Side-chain replacements in a nanobody against a streptococcal efflux pump

The starting design was a nanobody modelled against a helix and the neighboring strands and loops of a Streptococcus Na+ driven multidrug efflux pump, possibly a single domain of it. All structures and binding effects described here were predicted by computer, and none was measured.

Target: MKNAISILALLTPENQLEETFIRELSHHFSHLFEVTILTSKANIQSNQLSTFQGIFSFHEHDIDLPTLYFKTSQHGQGFLVTESVFDQATAVLSLSQYLTGFYQKFDGHFLQYLPLQARLSDANGNIIVDNHAFNGSFLPTTDKEIEDWILAELRLSDNPCKTFLLPSGSLDHIYMQHYQALKNPQGQLVGVLDTVQDIKPLLNQYLEETGQAIVGWSDVTSGPSILDH

Starting nanobody: QVQLQESGGGLVQAGGSLRLSCAASGTISNIEFTGWYRQAPGKERELVAGISSDGNIYYADSVKGRFTISRDNAKNTVYLQMNSLKPEDTAVYYCAVYRMRERGQRGFYKYWGQGTQVTVSS

Structure prediction before any mutation:
């Protein structure tokens, strides 16, 4: 179930049109957005900004949150707001499309609660969602793209995924990075999901249920290599 | 430290062949991918061919059927056999290696060679 997205609205001071519009928008679209109104960012402490997921704004700003722009004149960017916008069916439909398109950008927001690192990339390998999770053993990255050679291999119909054993200093955990190709029914790559997961609990369950043990001349963290060991 | 040395470039007539070599030294474990990239003047660098640690081989569509990548693990060397060369293949060819990072760090180190010029005259 999707929850309403918490929005900070940045209005021009003492602008009744902007304020009336945002209050009407908040009333009619409360199922999508929970809007808090501010006349400037100077009235909000930095720790309060962390409670918002996005911004509705009538002017440029330097806050690093997803922003949907509105304007009250033909100059500037975003959706043109007039006093009659809610009285005209075509304007309401256009507004609804504009808002819905913004809302859809938050479809991956539940990934932030996933207890493992996860990234979603488009078909060109651009990372579009990264939950930046800290899973206790591996630091998040600031990568903008997945590795081009991995993307190239995932496009092959015979190789829907690739996995890598990550080096670990502990036998208590076995971390695997897994790149999964996401393909449409026509077999075309539409995206890549990649994760870092501790598989030790799954391995322990398998060994206990089958009565097997791990044996060998090396530890369980050894993986394949294209070079001699 | 992985260090890469390309060789085998040069000037060749269209339809001719060249064999590029990439010799790797230093750390010999945790290499996950070795590939050949090329960059023509004014263009972005592109992945041409590569071989992953599991043996999977990639070729760009523009070279498929004409280029063959292979490796000799005893010599720590990867080769690119380039046949039926076209003027469009003229570029600086780079060897690149992706190597797994240290414990506690995800992702890969990427290492580049210095490049070798391939010029195909019409």
């Amino acid at each position: 179930m999707k929850n309403a997205i918490s929005i900070l609205a940045l209005l021009t001071p003492e602008n009744q049109l902007e304020e009336t519009f945002i209050r009407e928008l908040s009333h009619h679209f409360s199922h999508l957005f929970e809007v808090t109104i501010l006349t400037s960012k100077a009235n909000i402490q930095s720790n309060q900004l962390s409670t918002f997921q996005g911004i509705f704004s009538f002017h440029e700003h330097d806050i690093d949150l997803p922003t949907l722009y509105f304007k009250t004149s033909q100059h500037g960017q975003g959706f043109l707001v007039t006093e009659s916008v809610f009285d005209q069916a075509t304007a309401v439909l256009s507004l609804s499309q504009y808002l819905t398109g913004f809302y859809q950008k938050f479809d991956g927001h539940f990934l932030q609660y996933l207890p493992l690192q996860a990234r979603l990339s488009d078909a060109n390998g651009n990372i579009i969602v990264d939950n930046h999770a800290f899973n206790g053993s591996f630091l998040p990255t600031t990568d903008k793209e997945i590795e081009d050679w991995i993307l190239a291999e995932l496009r092959l119909s015979d190789n829907p995924c690739k996995t890598f054993l990550l080096p670990s200093g502990s036998l208590d955990h076995i971390y695997m990075q897994h790149y999964q190709a996401l393909k449409n029914p026509q077999g075309q790559l539409v995206g890549v999901l990649d994760t870092v997961q501790d598989i030790k609990p799954l391995l322990n369950q398998y060994l206990e249920e089958t009565g097997q043990a791990i044996v060998g001349w090396s530890d369980v963290t050894s993986g394949p290599s294209i070079l001699d060991h | 430290q992985v260090q890469l040395q390309e060789s085998g470039g040069g000037l060749v007539q269209a339809g001719g062949s060249l064999r590029l070599s990439c010799a790797a030294s230093g750390t010999i474990s945790n290499i996950e991918f070795t590939g050949w990239y090329r960059q023509a003047p004014g263009k972005e660098r592109e992945l041409v061919a590569g071989i992953s640690s599991d043996g999977n081989i990639y070729y760009a569509d523009s070279v498929k059927g004409r280029f063959t990548i292979s490796r000799d693990n005893a010599k720590n060397t990867v080769y690119l056999q380039m046949n039926s060369l076209k003027p469009e293949d003229t570029a600086v060819y780079y060897c690149a290696v992706y190597r797994m990072r240290e414990r506690g760090q995800r992702g890969f180190y990427k290492y580049w060679g210095q490049g070798t010029q391939v010029t195909v005259s019409s």

Numbering runs sequentially along each chain. Target W149 lay among binder E32, F33, L47, Y98 and F108. Along the same helix, binder Y37 and S52 hydrogen-bonded to target D148 and E153, respectively. In CDR3, M100 rested on target F164, L166 and P167, while R106 reached target Q117 and D194. This design was the first template, meaning the best design so far, from which each mutant was made.

The mutant I28R/S52K scored far below the template. Binder I28 had made no steady contact, whereas S52 had bonded to target E153. Lysine might have been too long for that site despite its complementary charge, but the mutant could not be placed reliably, and the two effects were not separated.

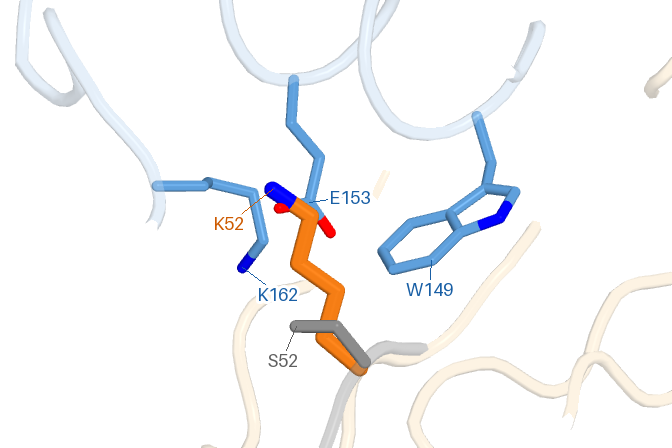
S52K overlaid on the template pose near target W149, E153 and K162, with the old side chain gray, the new one orange and target residues blue. Here and below, any dashes link polar atoms that lie close in one sampled model; the discussion ignores those that don't recur across predictions.

F33Y/R101E scored below the template. Binder F33 had lain against target W149, and R101 had grazed target P167. The added hydroxyl or the reversed charge could have been responsible, but no dependable pose emerged to distinguish them.

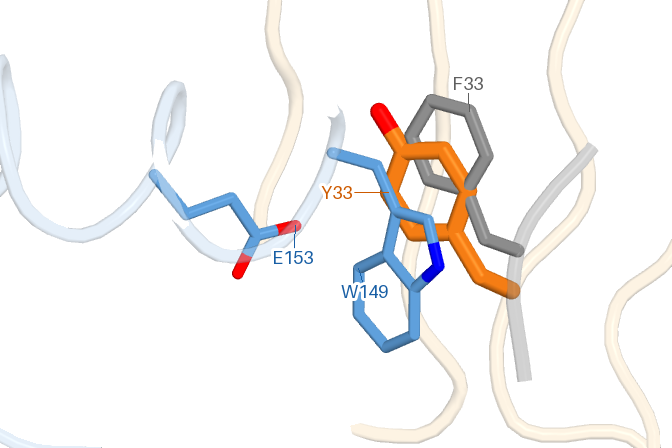
F33Y beside target W149 and E153.

With S52R/R106H, the score fell far below the template's, and the pose was uncertain. A long, positive side chain at binder position 52 again accompanied a large loss, suggesting limited room. Histidine was also unlikely to reproduce the salt bridge from binder R106 to target D194.

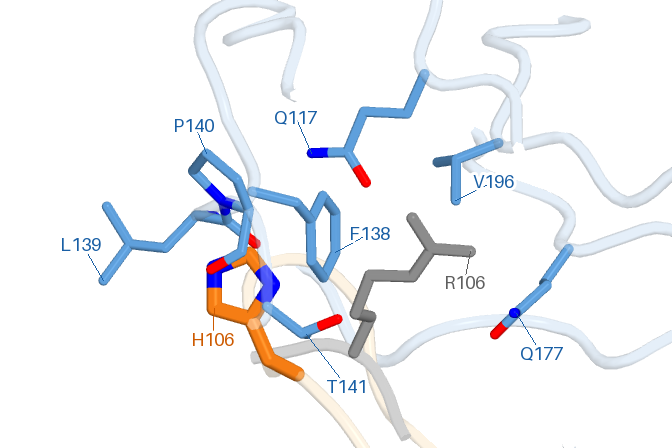
R106H overlaid on the template pose near target Q117, T141 and V196.

N30D/R101L came in below the template. Binder position 30 had no steady partner before or after, and leucine at 101 brushed target P167 just as arginine had. The contacts did not explain the decline.

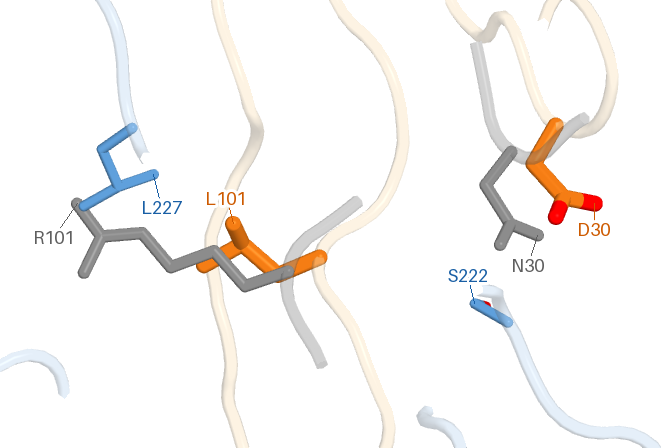
R101L and N30D with target S222 and L227.

S53L/D54S/Q105S/G107F scored far below the template and had no reliable pose. It removed the binder carboxylate that paired with target K162 and put a ring where glycine had skirted target Q177. Either could have mattered, although the replacements at binder S53 and Q105, which had made little or no contact, could not be excluded.

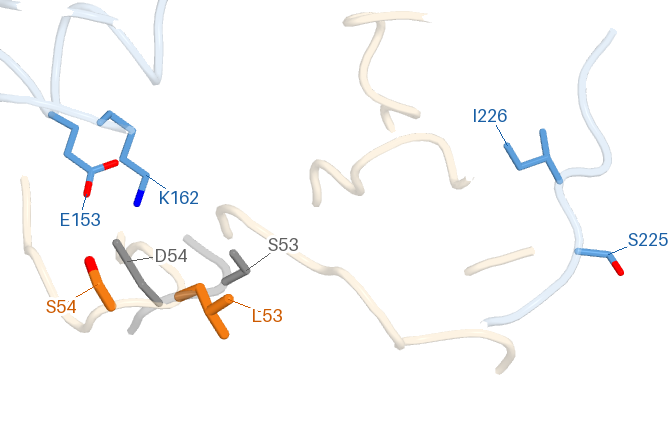
D54S and S53L near target E153, K162, S225 and I226.

The score for F33L/R103N/G107I/F108D was far below the template's. Binder F108 had nestled among target E147, W149, I150 and F164. Aspartate would put a negative charge in this largely nonpolar site, beside a glutamate. That was a plausible cause, but four replacements and an unresolved pose left it unproven.

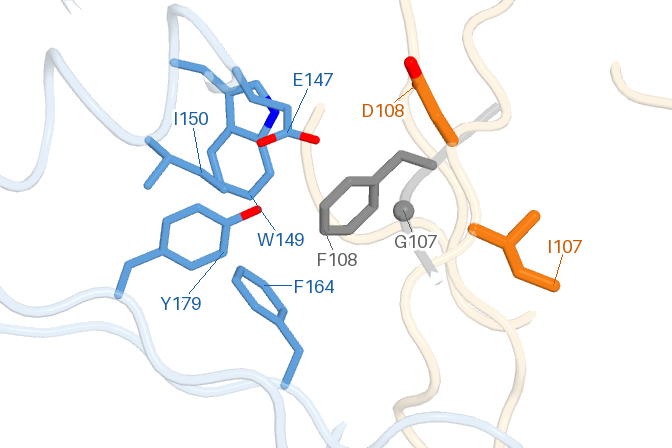
F108D and G107I overlaid on the template pose near target E147, W149, I150 and F164.

N30Q/F33Y/Y58M/R103Q also scored far below the template. Binder F33 had met target W149, Y58 had covered target A152, and R103 had lain along the target loop from P167 to G169. Disturbing several contacts together may have been costly, though no trustworthy pose showed how.

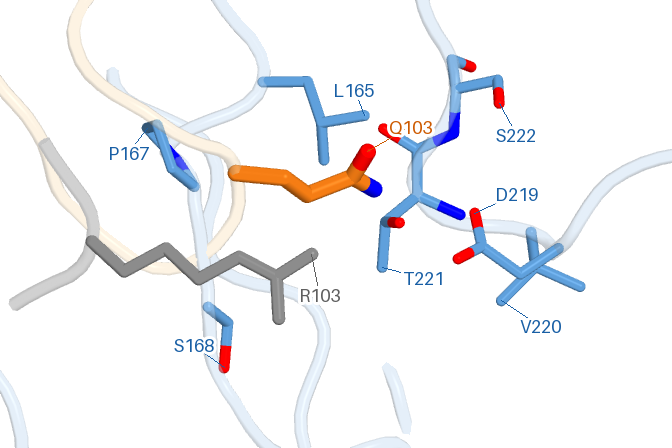
R103Q overlaid on the template pose near target L165, P167 and S168.

M100L/R106P scored above the template. Leucine kept methionine's contacts with target F164 and P167 but lost L166. Proline gave up arginine's hydrogen bond and salt bridge and sat against target Q117, R119 and V196. Removing a positive charge near R119, or stiffening CDR3, may have helped, although neither replacement was tested alone. The pose also shifted: binder N56 took over from S52 in bonding to target E153, and binder N30 settled onto target P167 as binder R103 drew away. This mutant became the template.

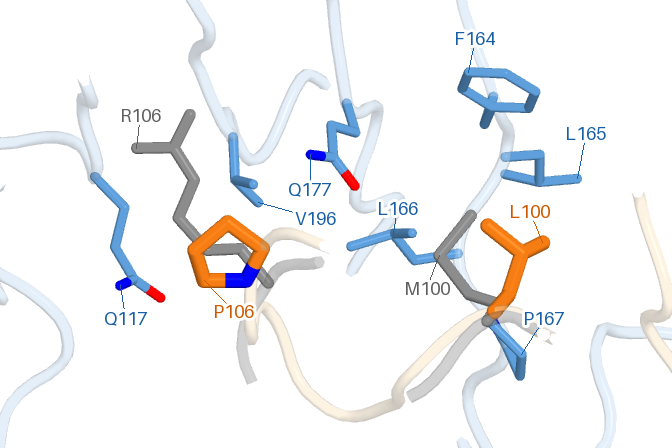
R106P and M100L near target Q117, F164, P167 and V196, with the old binder overlaid on the new pose.

Y98N/R103V/Q105T/P106Q scored below the new template. Binder Q106 gained hydrogen bonds to target Q117 and D194, but N98 only grazed target E147 and W149, where tyrosine had packed. The loss of aromatic packing, or of proline's rigidity, may have outweighed the added bonds.

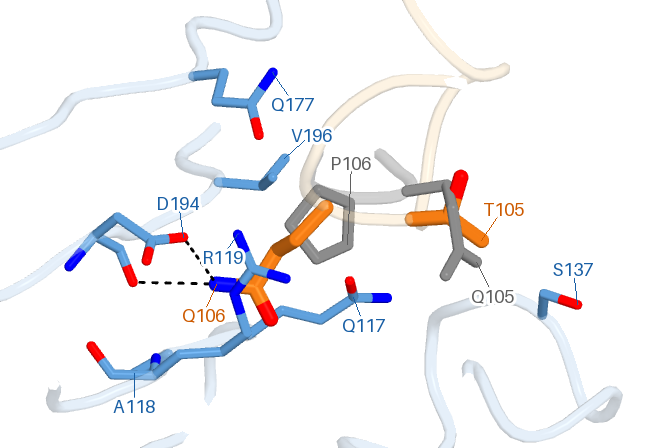
P106Q and Q105T near target Q117, R119, D194 and V196.

S29D/R103G/Y109T/K110P earned a score above the template's. Binder positions 29, 109 and 110 had no steady target contact in either design, and position 103 touched only lightly around target P167 and Y175. The contacts offered no clear explanation, though reduced positive charge or altered loop conformation might have contributed. All four replacements were carried forward into the template.

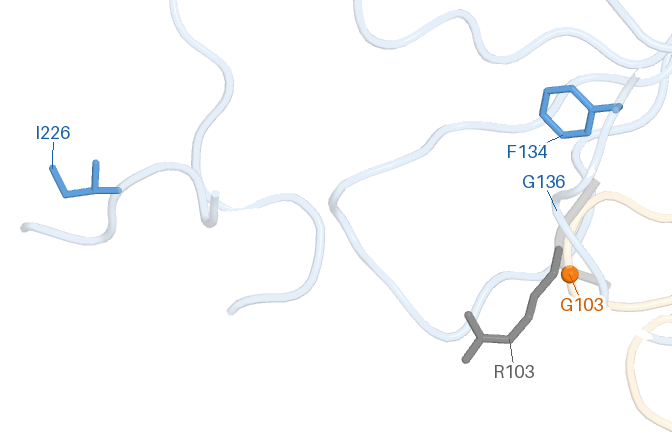
R103G with target F134, G136 and I226.

E32Y/G103F/G104W/P106Y scored below that template. The rings found new contacts: binder Y32 hydrogen-bonded to the backbone of target L165, W104 lay against target L139, and Y106 bonded to target Q117. However, the pose moved, separating binder L100 from target F164 and binder N30 from target P167. The added bulk may have displaced more useful packing than it supplied.

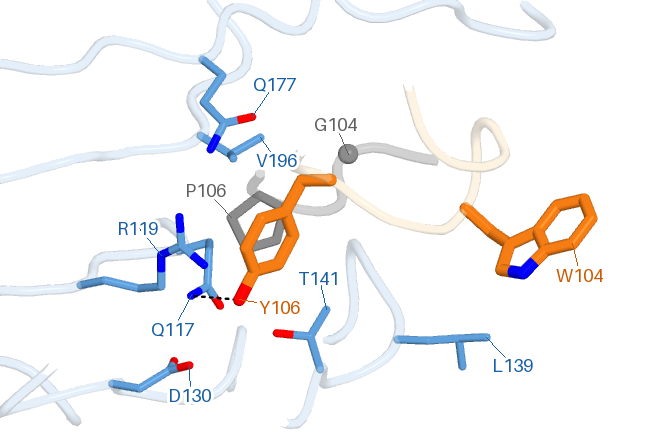
P106Y and G104W near target Q117, R119, L139 and T141.

For E32G/Y58L/L100F/G107N, the score dropped far below the template's, leaving no credible pose. Binder E32 and L100 had both met target F164, Y58 had covered target A152, and the G107 backbone had bonded to target Q177. That bond may have required a conformation easiest for glycine, but any of the four replacements could have contributed.

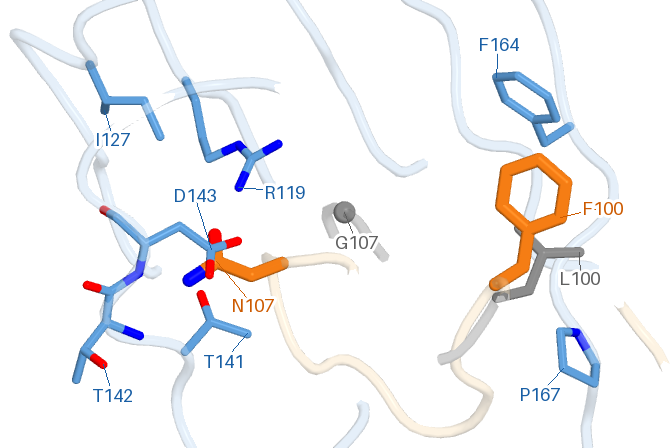
G107N and L100F overlaid on the template pose near target R119, T141, F164 and P167.

R101S/G107E scored far below the template and could not be positioned with confidence. In the template, binder R101 had formed a salt bridge with target D143, despite lying near target R119. Serine removed that charge, while glutamate may have crowded the glycine site or been repelled by nearby target acids.

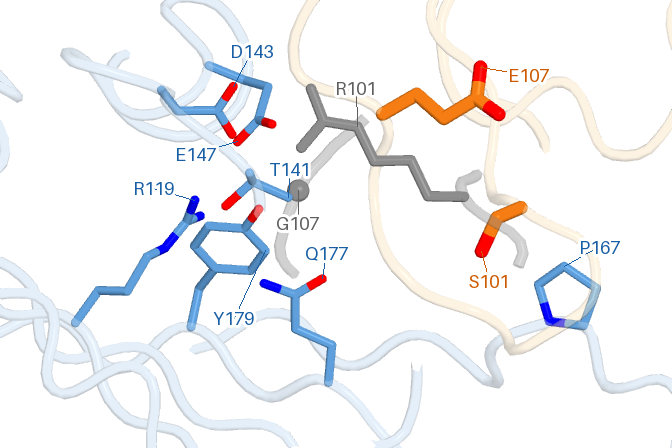
R101S and G107E overlaid on the template pose near target R119, D143, E147 and Q177.

Y98M/R101V gave a score below the template's. Methionine retained contact with target W149 but not E147, and valine could not pair with target D143. The pose shifted, taking binder P106 off target Q117, R119 and T141. The original pair may therefore have helped hold CDR3 in place.

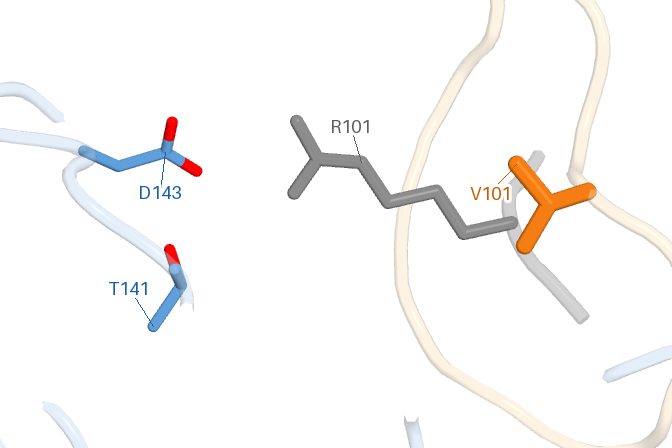
R101V beside target T141 and D143.

The best design overall was thus S29D/M100L/R103G/R106P/Y109T/K110P. It scored far above the starting nanobody, and its interface was predicted with moderate confidence.

Final nanobody: QVQLQESGGGLVQAGGSLRLSCAASGTIDNIEFTGWYRQAPGKERELVAGISSDGNIYYADSVKGRFTISRDNAKNTVYLQMNSLKPEDTAVYYCAVYRLREGGQPGFTPYWGQGTQVTVSS

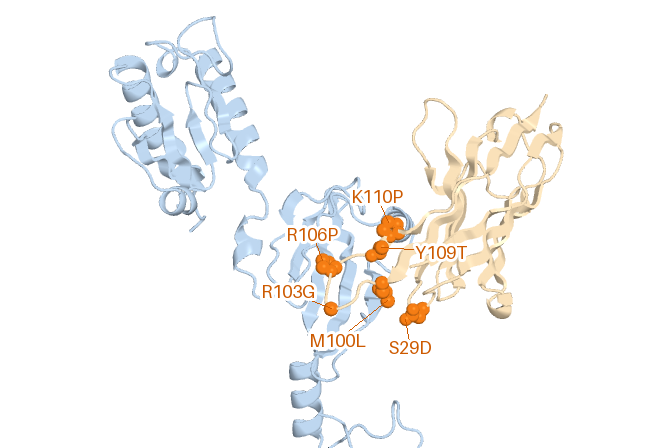
The whole final complex, with the target pale blue, the binder pale orange and side chains that differ from the start as orange spheres.

Because every mutant combined replacements, preferences at single positions remained inferences. The predictions favored a nonpolar, largely aromatic enclosure for target W149, built from binder F33, L47, Y98 and F108, with binder Y58 on target A152 and L100 on target F164 and P167. Around it, binder Y37 and N56 supplied hydrogen bonds to target D148 and E153, while acidic D54 and basic R101 paired with target K162 and D143. In CDR3, the favored combination placed a compact proline at 106 against target Q117, R119 and V196, and kept glycine at 107 with its backbone bonded to target Q177. The predictions disfavored mutants that put long positive residues at 52, added a side chain at 107, replaced R101 or the aromatics around target W149, or loaded CDR3 with extra rings.